The site on this DUF4145 domain-containing protein, from an Acidobacteriota bacterium, poses a mixed chemical problem. Helices bearing leucine, valine and methionine lie beside a surface rich in arginine, so a binder has to cover greasy side chains while accommodating positive charge.

Target sequence: MRSAAGHAVEGAAPAQIVQRLLDVLEQAVASLSRMKDGQAVSAPSETAPPRRFDFVHNSELRPVVEQAYADSRRALEQGDYDLALRTSCGILEAIVTDALEHRGLSALAASGAPAGKIADWSFETRLTVAERAGLIRGVCARLPLVARRYRDHGEHAAEVIVSERDARRAGQVLHVVMRDLNPGR

The starting design is a 64-residue minibinder that meets the target with two helices.

Starting sequence: SGPSPNETEEEREEREERNAFIRDYIEDLEEQLEDIRKSAGSSPEIDFLFEIPERVIAAARSFL

The two are predicted to dock like this:
Amino acid sequence: MRSAAGHAVEGAAPAQIVQRLLDVLEQAVASLSRMKDGQAVSAPSETAPPRRFDFVHNSELRPVVEQAYADSRRALEQGDYDLALRTSCGILEAIVTDALEHRGLSALAASGAPAGKIADWSFETRLTVAERAGLIRGVCARLPLVARRYRDHGEHAAEVIVSERDARRAGQVLHVVMRDLNPGR
Amino acid sequence: SGPSPNETEEEREEREERNAFIRDYIEDLEEQLEDIRKSAGSSPEIDFLFEIPERVIAAARSFL
């Protein structure tokens, strides 16, 4: 009979550490490459600049999230952290939902997708499935609880306090997800 | 990249938006590294592996 003595707290295995470092390195290299491309001198263009939500497959959603994004940045600038957080989370849910719908339920089955329509999933479920499916990377675990539960604020609005840190973190997560969902950016 | 003296208001807003986007992404990478470091514990073999991604992140930050 073998005794299972699990009394030691053990850190991650070295292979897992190396893989996580390689993932961070890949993301950092991609960021550096995009910054160098964005700083390249180019001839004036007569075409409109690329839109930040062109990766969104539902074209009717694009103007809605563009306006919401401008509103969220203005709210953050003005210190309206509750509005900034709620708006950032709304955009985040919308673009993740769009990506999930495009991937399709059959392709999501291996990622723990629950039965039913994506429209009926909670915000946290959408984020969890999207991360498991590889649409977004590890970023959603950093979303503060007040943001993950932003839909619940209406029931307890007077009891919800949104700090500058929470609002900035929600905006940060939104930006990272926008990058993850748009490989050309 | 800092502002140019002839920058229009629209160009300033675009630059500031791009910088905010990039800053948020870099800060997330730095936090991921710190989380990995906490998971890794203290070991000479592991400690030096952090230098490469740290240098790439620092290079990216220098463009802000």

Every statement about binding here rests on a computed assessment of predicted structures, so neither structures nor outcomes are measured.

## Mutant 1: L33R and A40S

With L33R and A40S, predicted binding deteriorates sharply relative to the starting design. In the binder's first helix, L33 originally rests against target V24 and A40 against target I17, whereas the mutant cannot be placed with confidence. Polar groups probably suit this hydrophobic patch poorly, though neither swap can be blamed alone. The starting design remains the current lead.

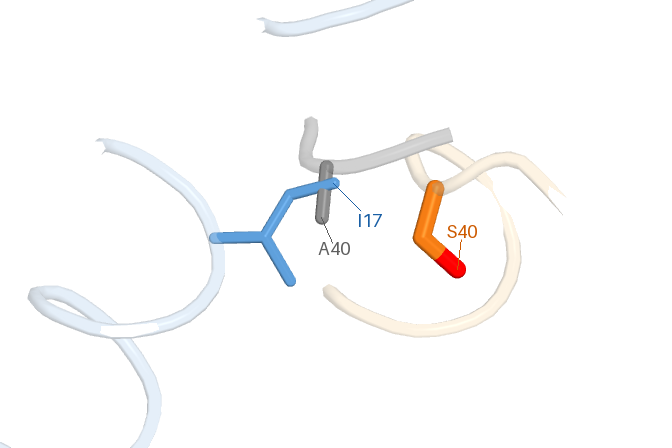
The A40S swap beside target I17, with the old side chain gray, the new one orange and the target blue. Dashes in these pictures mark polar contacts in a single prediction; the text follows the consensus of the predictions, so the two can differ.

## Mutant 2: R18F and E27F

Modelled binding after R18F and E27F is stronger. In the first helix, R18 has no stable partner, while F18 lies against target M35 and Q39. Binder E27 only grazes target Q172, while F27 packs along target E164, R165 and R168. The rings plausibly cover methionine and the carbon stems of polar side chains, but the binder also shifts, which blurs their separate contributions. Both swaps are carried forward.

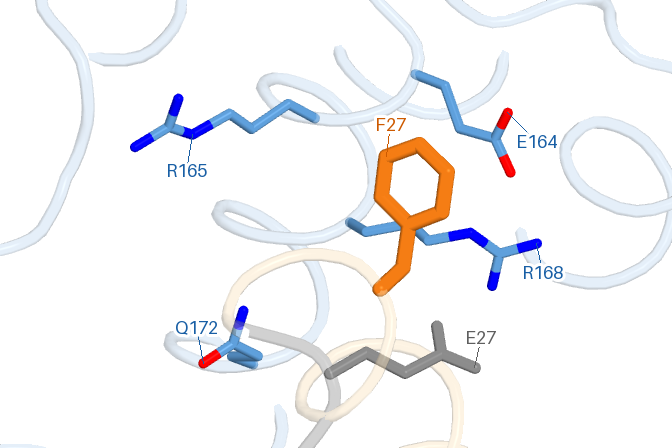
The E27F swap with target E164, R165, R168 and Q172.

## Mutant 3: F27W

With F27W in place, the target is predicted to be engaged far worse than by the current lead. The phenylalanine's fit against target E164, R165 and R168 gives way to no reliable binding arrangement. The larger indole may not fit there, and F27 stays.

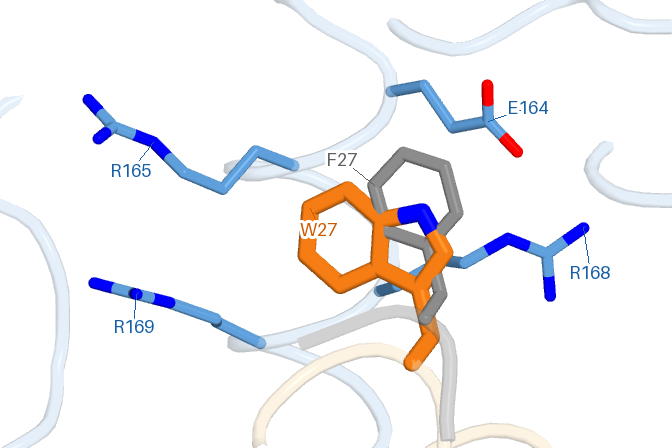
The F27W swap with target E164, R165, R168 and R169.

## Mutant 4: E10G

E10G is computed to be affinity-enhancing. Early in the first helix, E10 presses on target loop residues P49 and R51, which glycine merely brushes. Binder T8, E11 and E14 gain contacts with target A48, P49 and R185, respectively. Removing the side chain may let its neighbours settle against the loops. G10 joins the current lead.

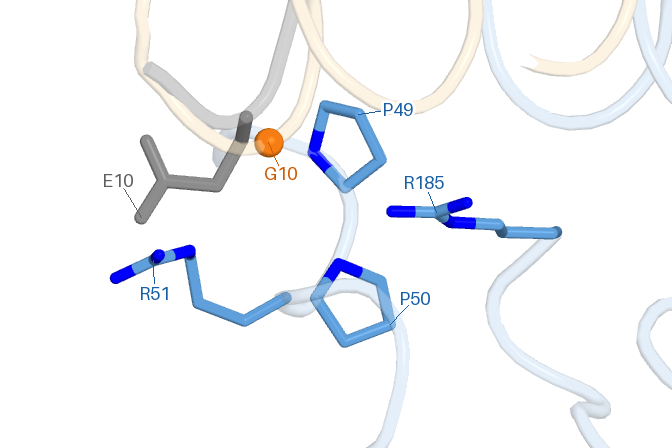
The E10G swap with target P49, P50, R51 and R185.

## Mutant 5: F18L

With F18L, predicted binding persists essentially unchanged. Leucine keeps the ring's contact with target M35 and also reaches target Q39, suggesting that this spot does not require an aromatic side chain. The current lead keeps F18.

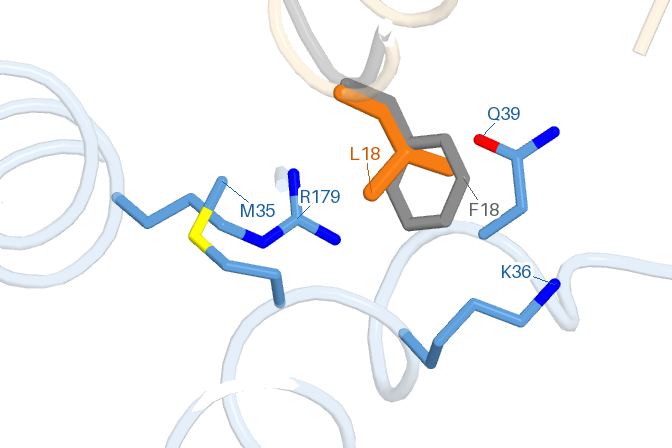
The F18L swap with target M35, K36, Q39 and R179.

## Mutant 6: F27E

Binding after F27E is expected to be much weaker. Restoring glutamate trades the packing against target E164, R165 and R168 for a glancing touch on target Q172, and the binder shifts and loses loop contacts. Because F18 is still present, this reversal isolates the value of F27, which is retained. Nearby arginines are apparently not enough to make a position suit an acid.

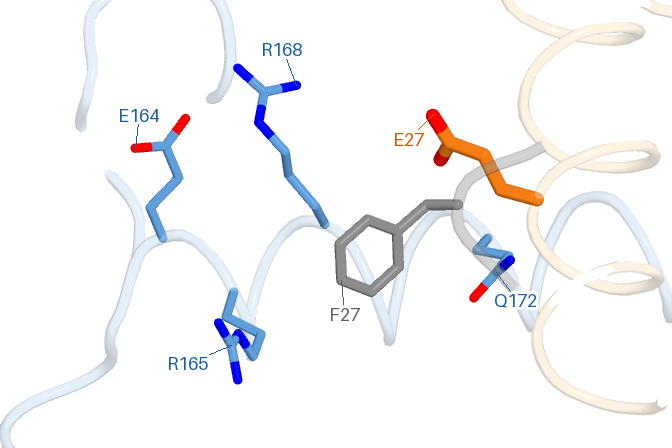
The F27E swap with target E164, R165, R168 and Q172.

## Mutant 7: E14R

With E14R in place, modelled engagement is about as good as the current lead's. This first-helix position gives up a salt bridge to target R179, but the arginine lies along target Q39, P49, R179 and R185. Broader packing may offset the lost charge pair. The swap is not adopted.

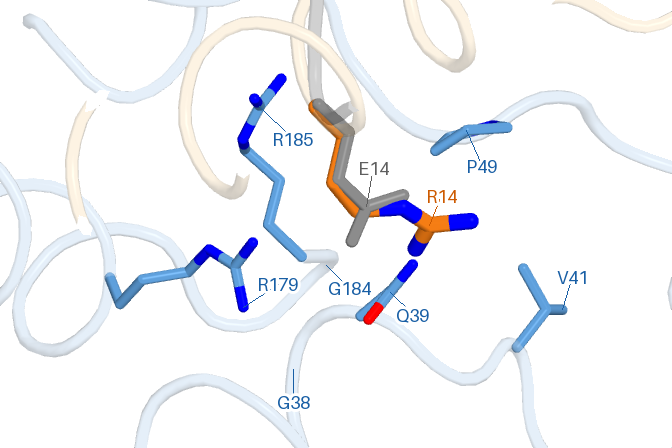
The E14R swap with nearby target residues, including Q39, P49, R179 and R185.

## Mutant 8: E11W and Q32G

The pair E11W and Q32G is predicted to be roughly affinity-preserving. Tryptophan extends the binder's contact from target P49 to A48 as well. Farther along the first helix, glycine loses the glutamine's packing against target V24 and only skims target R165. A gain and a loss may cancel, or both may matter little. Neither swap is kept.

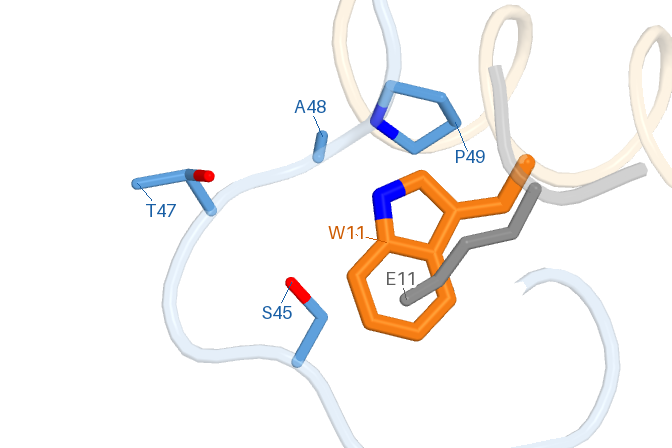
The E11W swap with target S45, T47, A48 and P49.

## Mutant 9: E17Y and Q32T

With E17Y and Q32T, computed binding deteriorates relative to the current lead. Binder E17, in the first helix, forms salt bridges with target R52 and R185. Tyrosine instead lies against target M35, H175 and R179 and hydrogen-bonds to the H175 backbone. Binder T32 leaves target V24 for a hydrogen bond to target R165. The lost salt bridges are a plausible cause, but the swaps are not separated, and both are dropped.

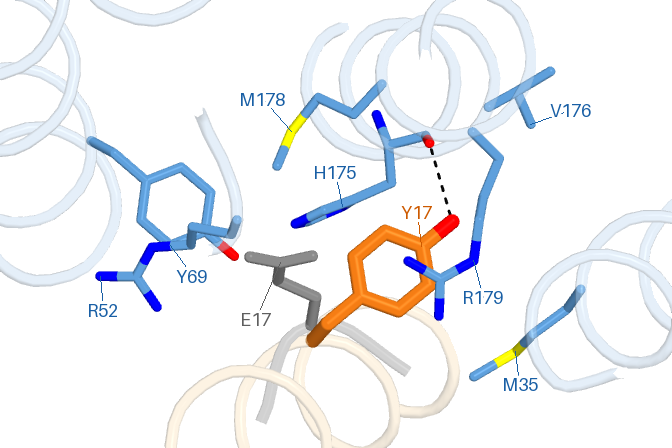
The E17Y swap with nearby target residues, including M35, R52, H175 and R179.

## Mutant 10: F27Y

Predicted binding after F27Y is about the same. Tyrosine preserves the packing against target E164, R165 and R168 and adds a hydrogen bond to E164, with no evident benefit. Taken with the tryptophan and glutamate results, this suggests that a single six-membered ring is what fits. F27 stays.

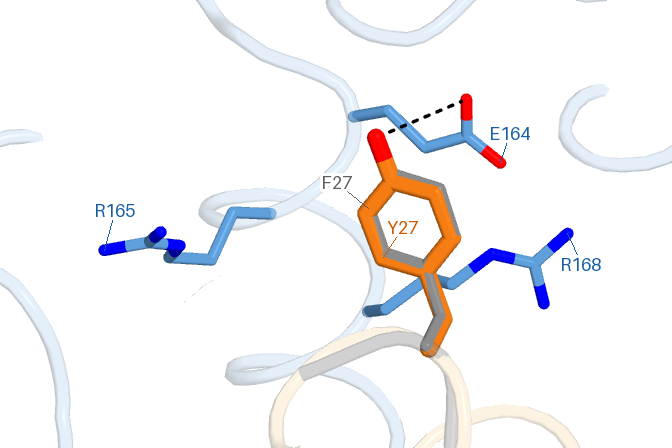
The F27Y swap with target E164, R165 and R168.

## Mutant 11: F21K

With F21K in place, the modelled binder engages the target far worse than the current lead does. F21, in the first helix, nestles among target M35, Q172, H175 and V176. Lysine finds no lasting contact, the binder moves, and salt bridges to target R52 and R179 are lost. A charged amine is probably costly to bury where the ring sits, so F21 is retained.

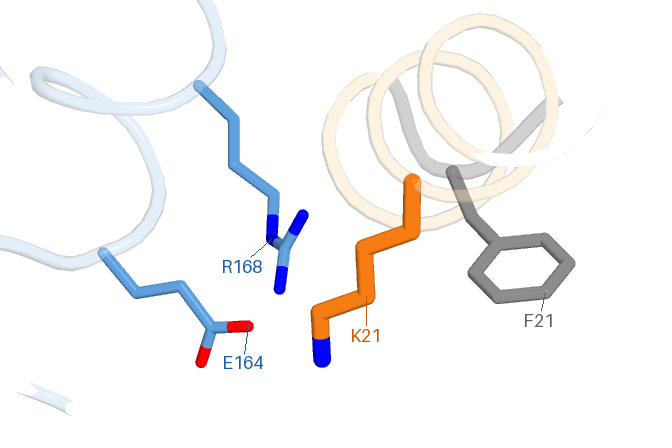
The F21K swap, with the old binder laid onto the new pose, beside target E164 and R168.

## Mutant 12: D24N

D24N is computed to be strongly affinity-lowering. From the middle of the first helix, D24 pairs with both R73 and R168 of the target, and with asparagine no dependable complex emerges. The two side chains are nearly the same size, which points to the negative charge as the feature that matters. D24 stays.

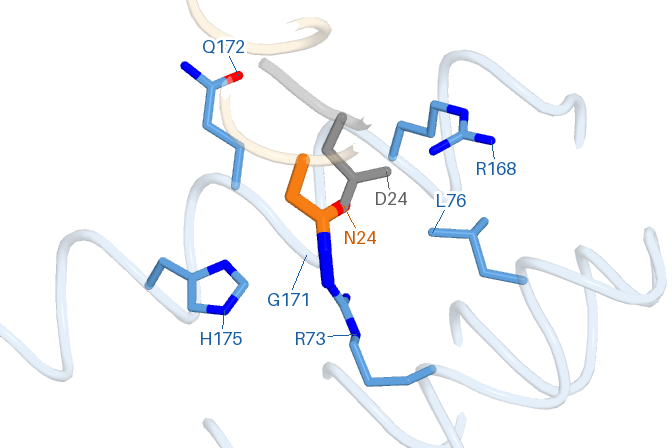
The D24N swap with nearby target residues, including R73, R168, Q172 and H175.

## Mutant 13: V56I

With V56I, predicted binding improves on the current lead. In the second helix, valine lightly touches target L25, A28 and L32, and isoleucine just as lightly touches L25 and V29, so the local contacts do not explain the gain. Elsewhere, binder F18, D24 and Y25 gain packing against target Q39, Q172 and L32, respectively, perhaps through a subtle reseating. I56 is carried forward.

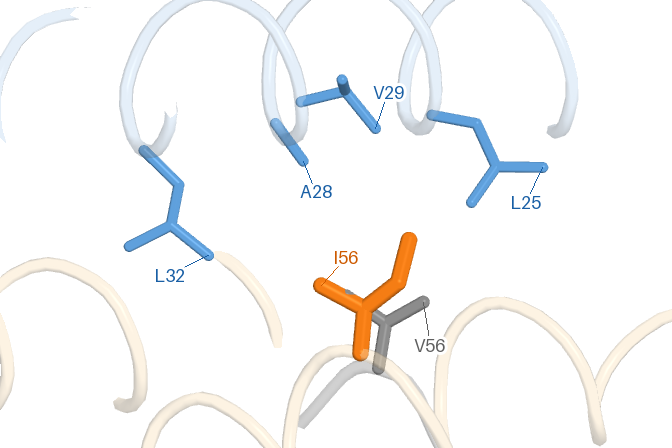
The V56I swap with target L25, A28, V29 and L32.

## Mutant 14: E17D and A20E

Binding after E17D and A20E is modelled as much weaker. The shorter D17 keeps the salt bridges to target R52 and R185 and adds a hydrogen bond to target Y69, but loses target M178. A turn along the helix, E20 forms a salt bridge with target R73, which alanine scarcely reaches. These contacts do not account for so large a drop, although binder E14 and F18 also lose some packing. Neither swap is kept.

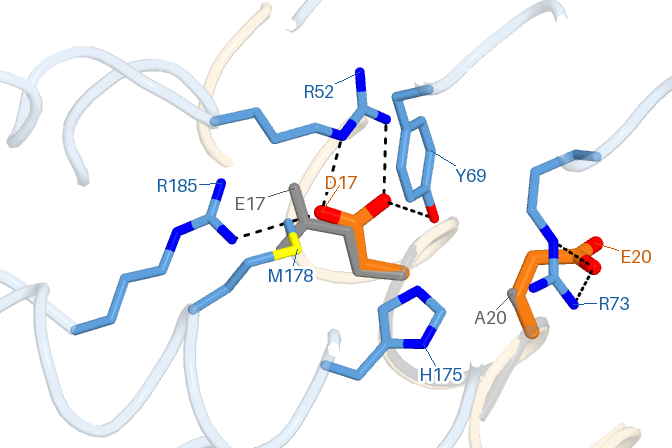
The E17D and A20E swaps with target R52, Y69, R73, H175, M178 and R185.

## Mutant 15: E17D and D24F

With E17D and D24F in place, predicted engagement is far worse than the current lead's. The mutant has no trustworthy placement on the target. Phenylalanine cannot replace the salt bridges from binder D24 to target R73 and R168, which fits the D24N result, though shortening binder E17 may contribute too. The current lead is unchanged.

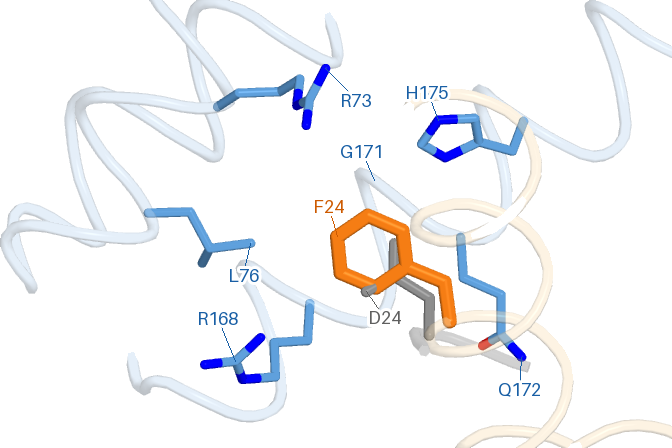
The D24F swap with nearby target residues, including R73, L76, R168 and Q172.

## Mutant 16: E17D and F21D

The pair E17D and F21D is predicted to be strongly affinity-lowering. Binder D17 keeps the salt bridge to target R52 but loses R185. Binder D21 gains a hydrogen bond to target H175 and a salt bridge to R179, while giving up the ring's contacts with target S31, M35, Q172 and V176. Polar bonds seem a poor exchange for that packing, though the effect of E17D is not isolated. Both swaps are dropped.

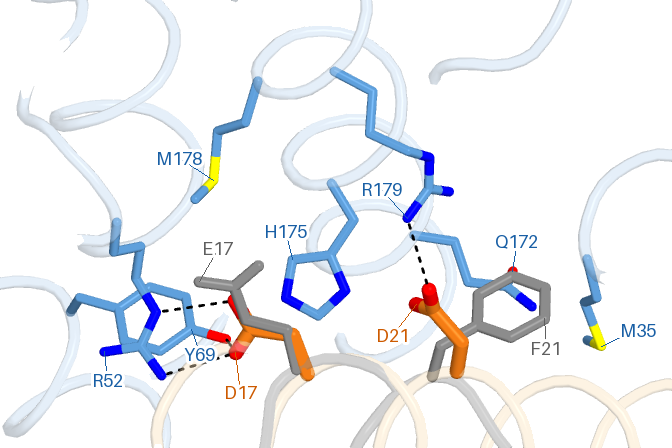
The E17D and F21D swaps with nearby target residues, including M35, R52, H175 and R179.

## The resulting design

The best design overall is mutant 13, which carries E10G, R18F, E27F and V56I and is predicted to bind far better than the start.

Final sequence: SGPSPNETEGEREEREEFNAFIRDYIFDLEEQLEDIRKSAGSSPEIDFLFEIPERIIAAARSFL

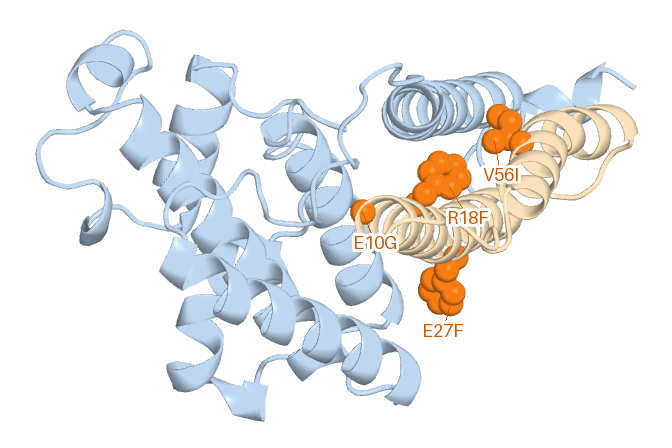
The whole final complex, with the target pale blue, the binder pale orange and the side chains that differ from the start as orange spheres.

## What this target wants

The predictions favor a first helix that intersperses rings with acids. The clearest requirements on the binder are F21 between target M35 and V176, an aspartate at 24 facing target R73 and R168, and phenylalanine or tyrosine at 27 along target E164, R165 and R168. Glutamate at binder position 17, paired with target R52 and R185, also looks worth keeping, although every replacement comes with a second swap.

The models also prefer glycine to glutamate at binder position 10, and isoleucine to valine at 56, where the second helix faces the target's hydrophobic stripe. Binder position 18 accepts phenylalanine or leucine, and positions 11, 14 and 32 show some tolerance.

On the binder, the predictions argue against charge at 21, a neutral residue at 24, and tryptophan or glutamate at 27. More tentatively, they disfavor polar swaps at 33 and 40 together. An added salt bridge or hydrogen bond does not reliably improve predicted binding, so the existing ring packing and the charge at 24 deserve priority.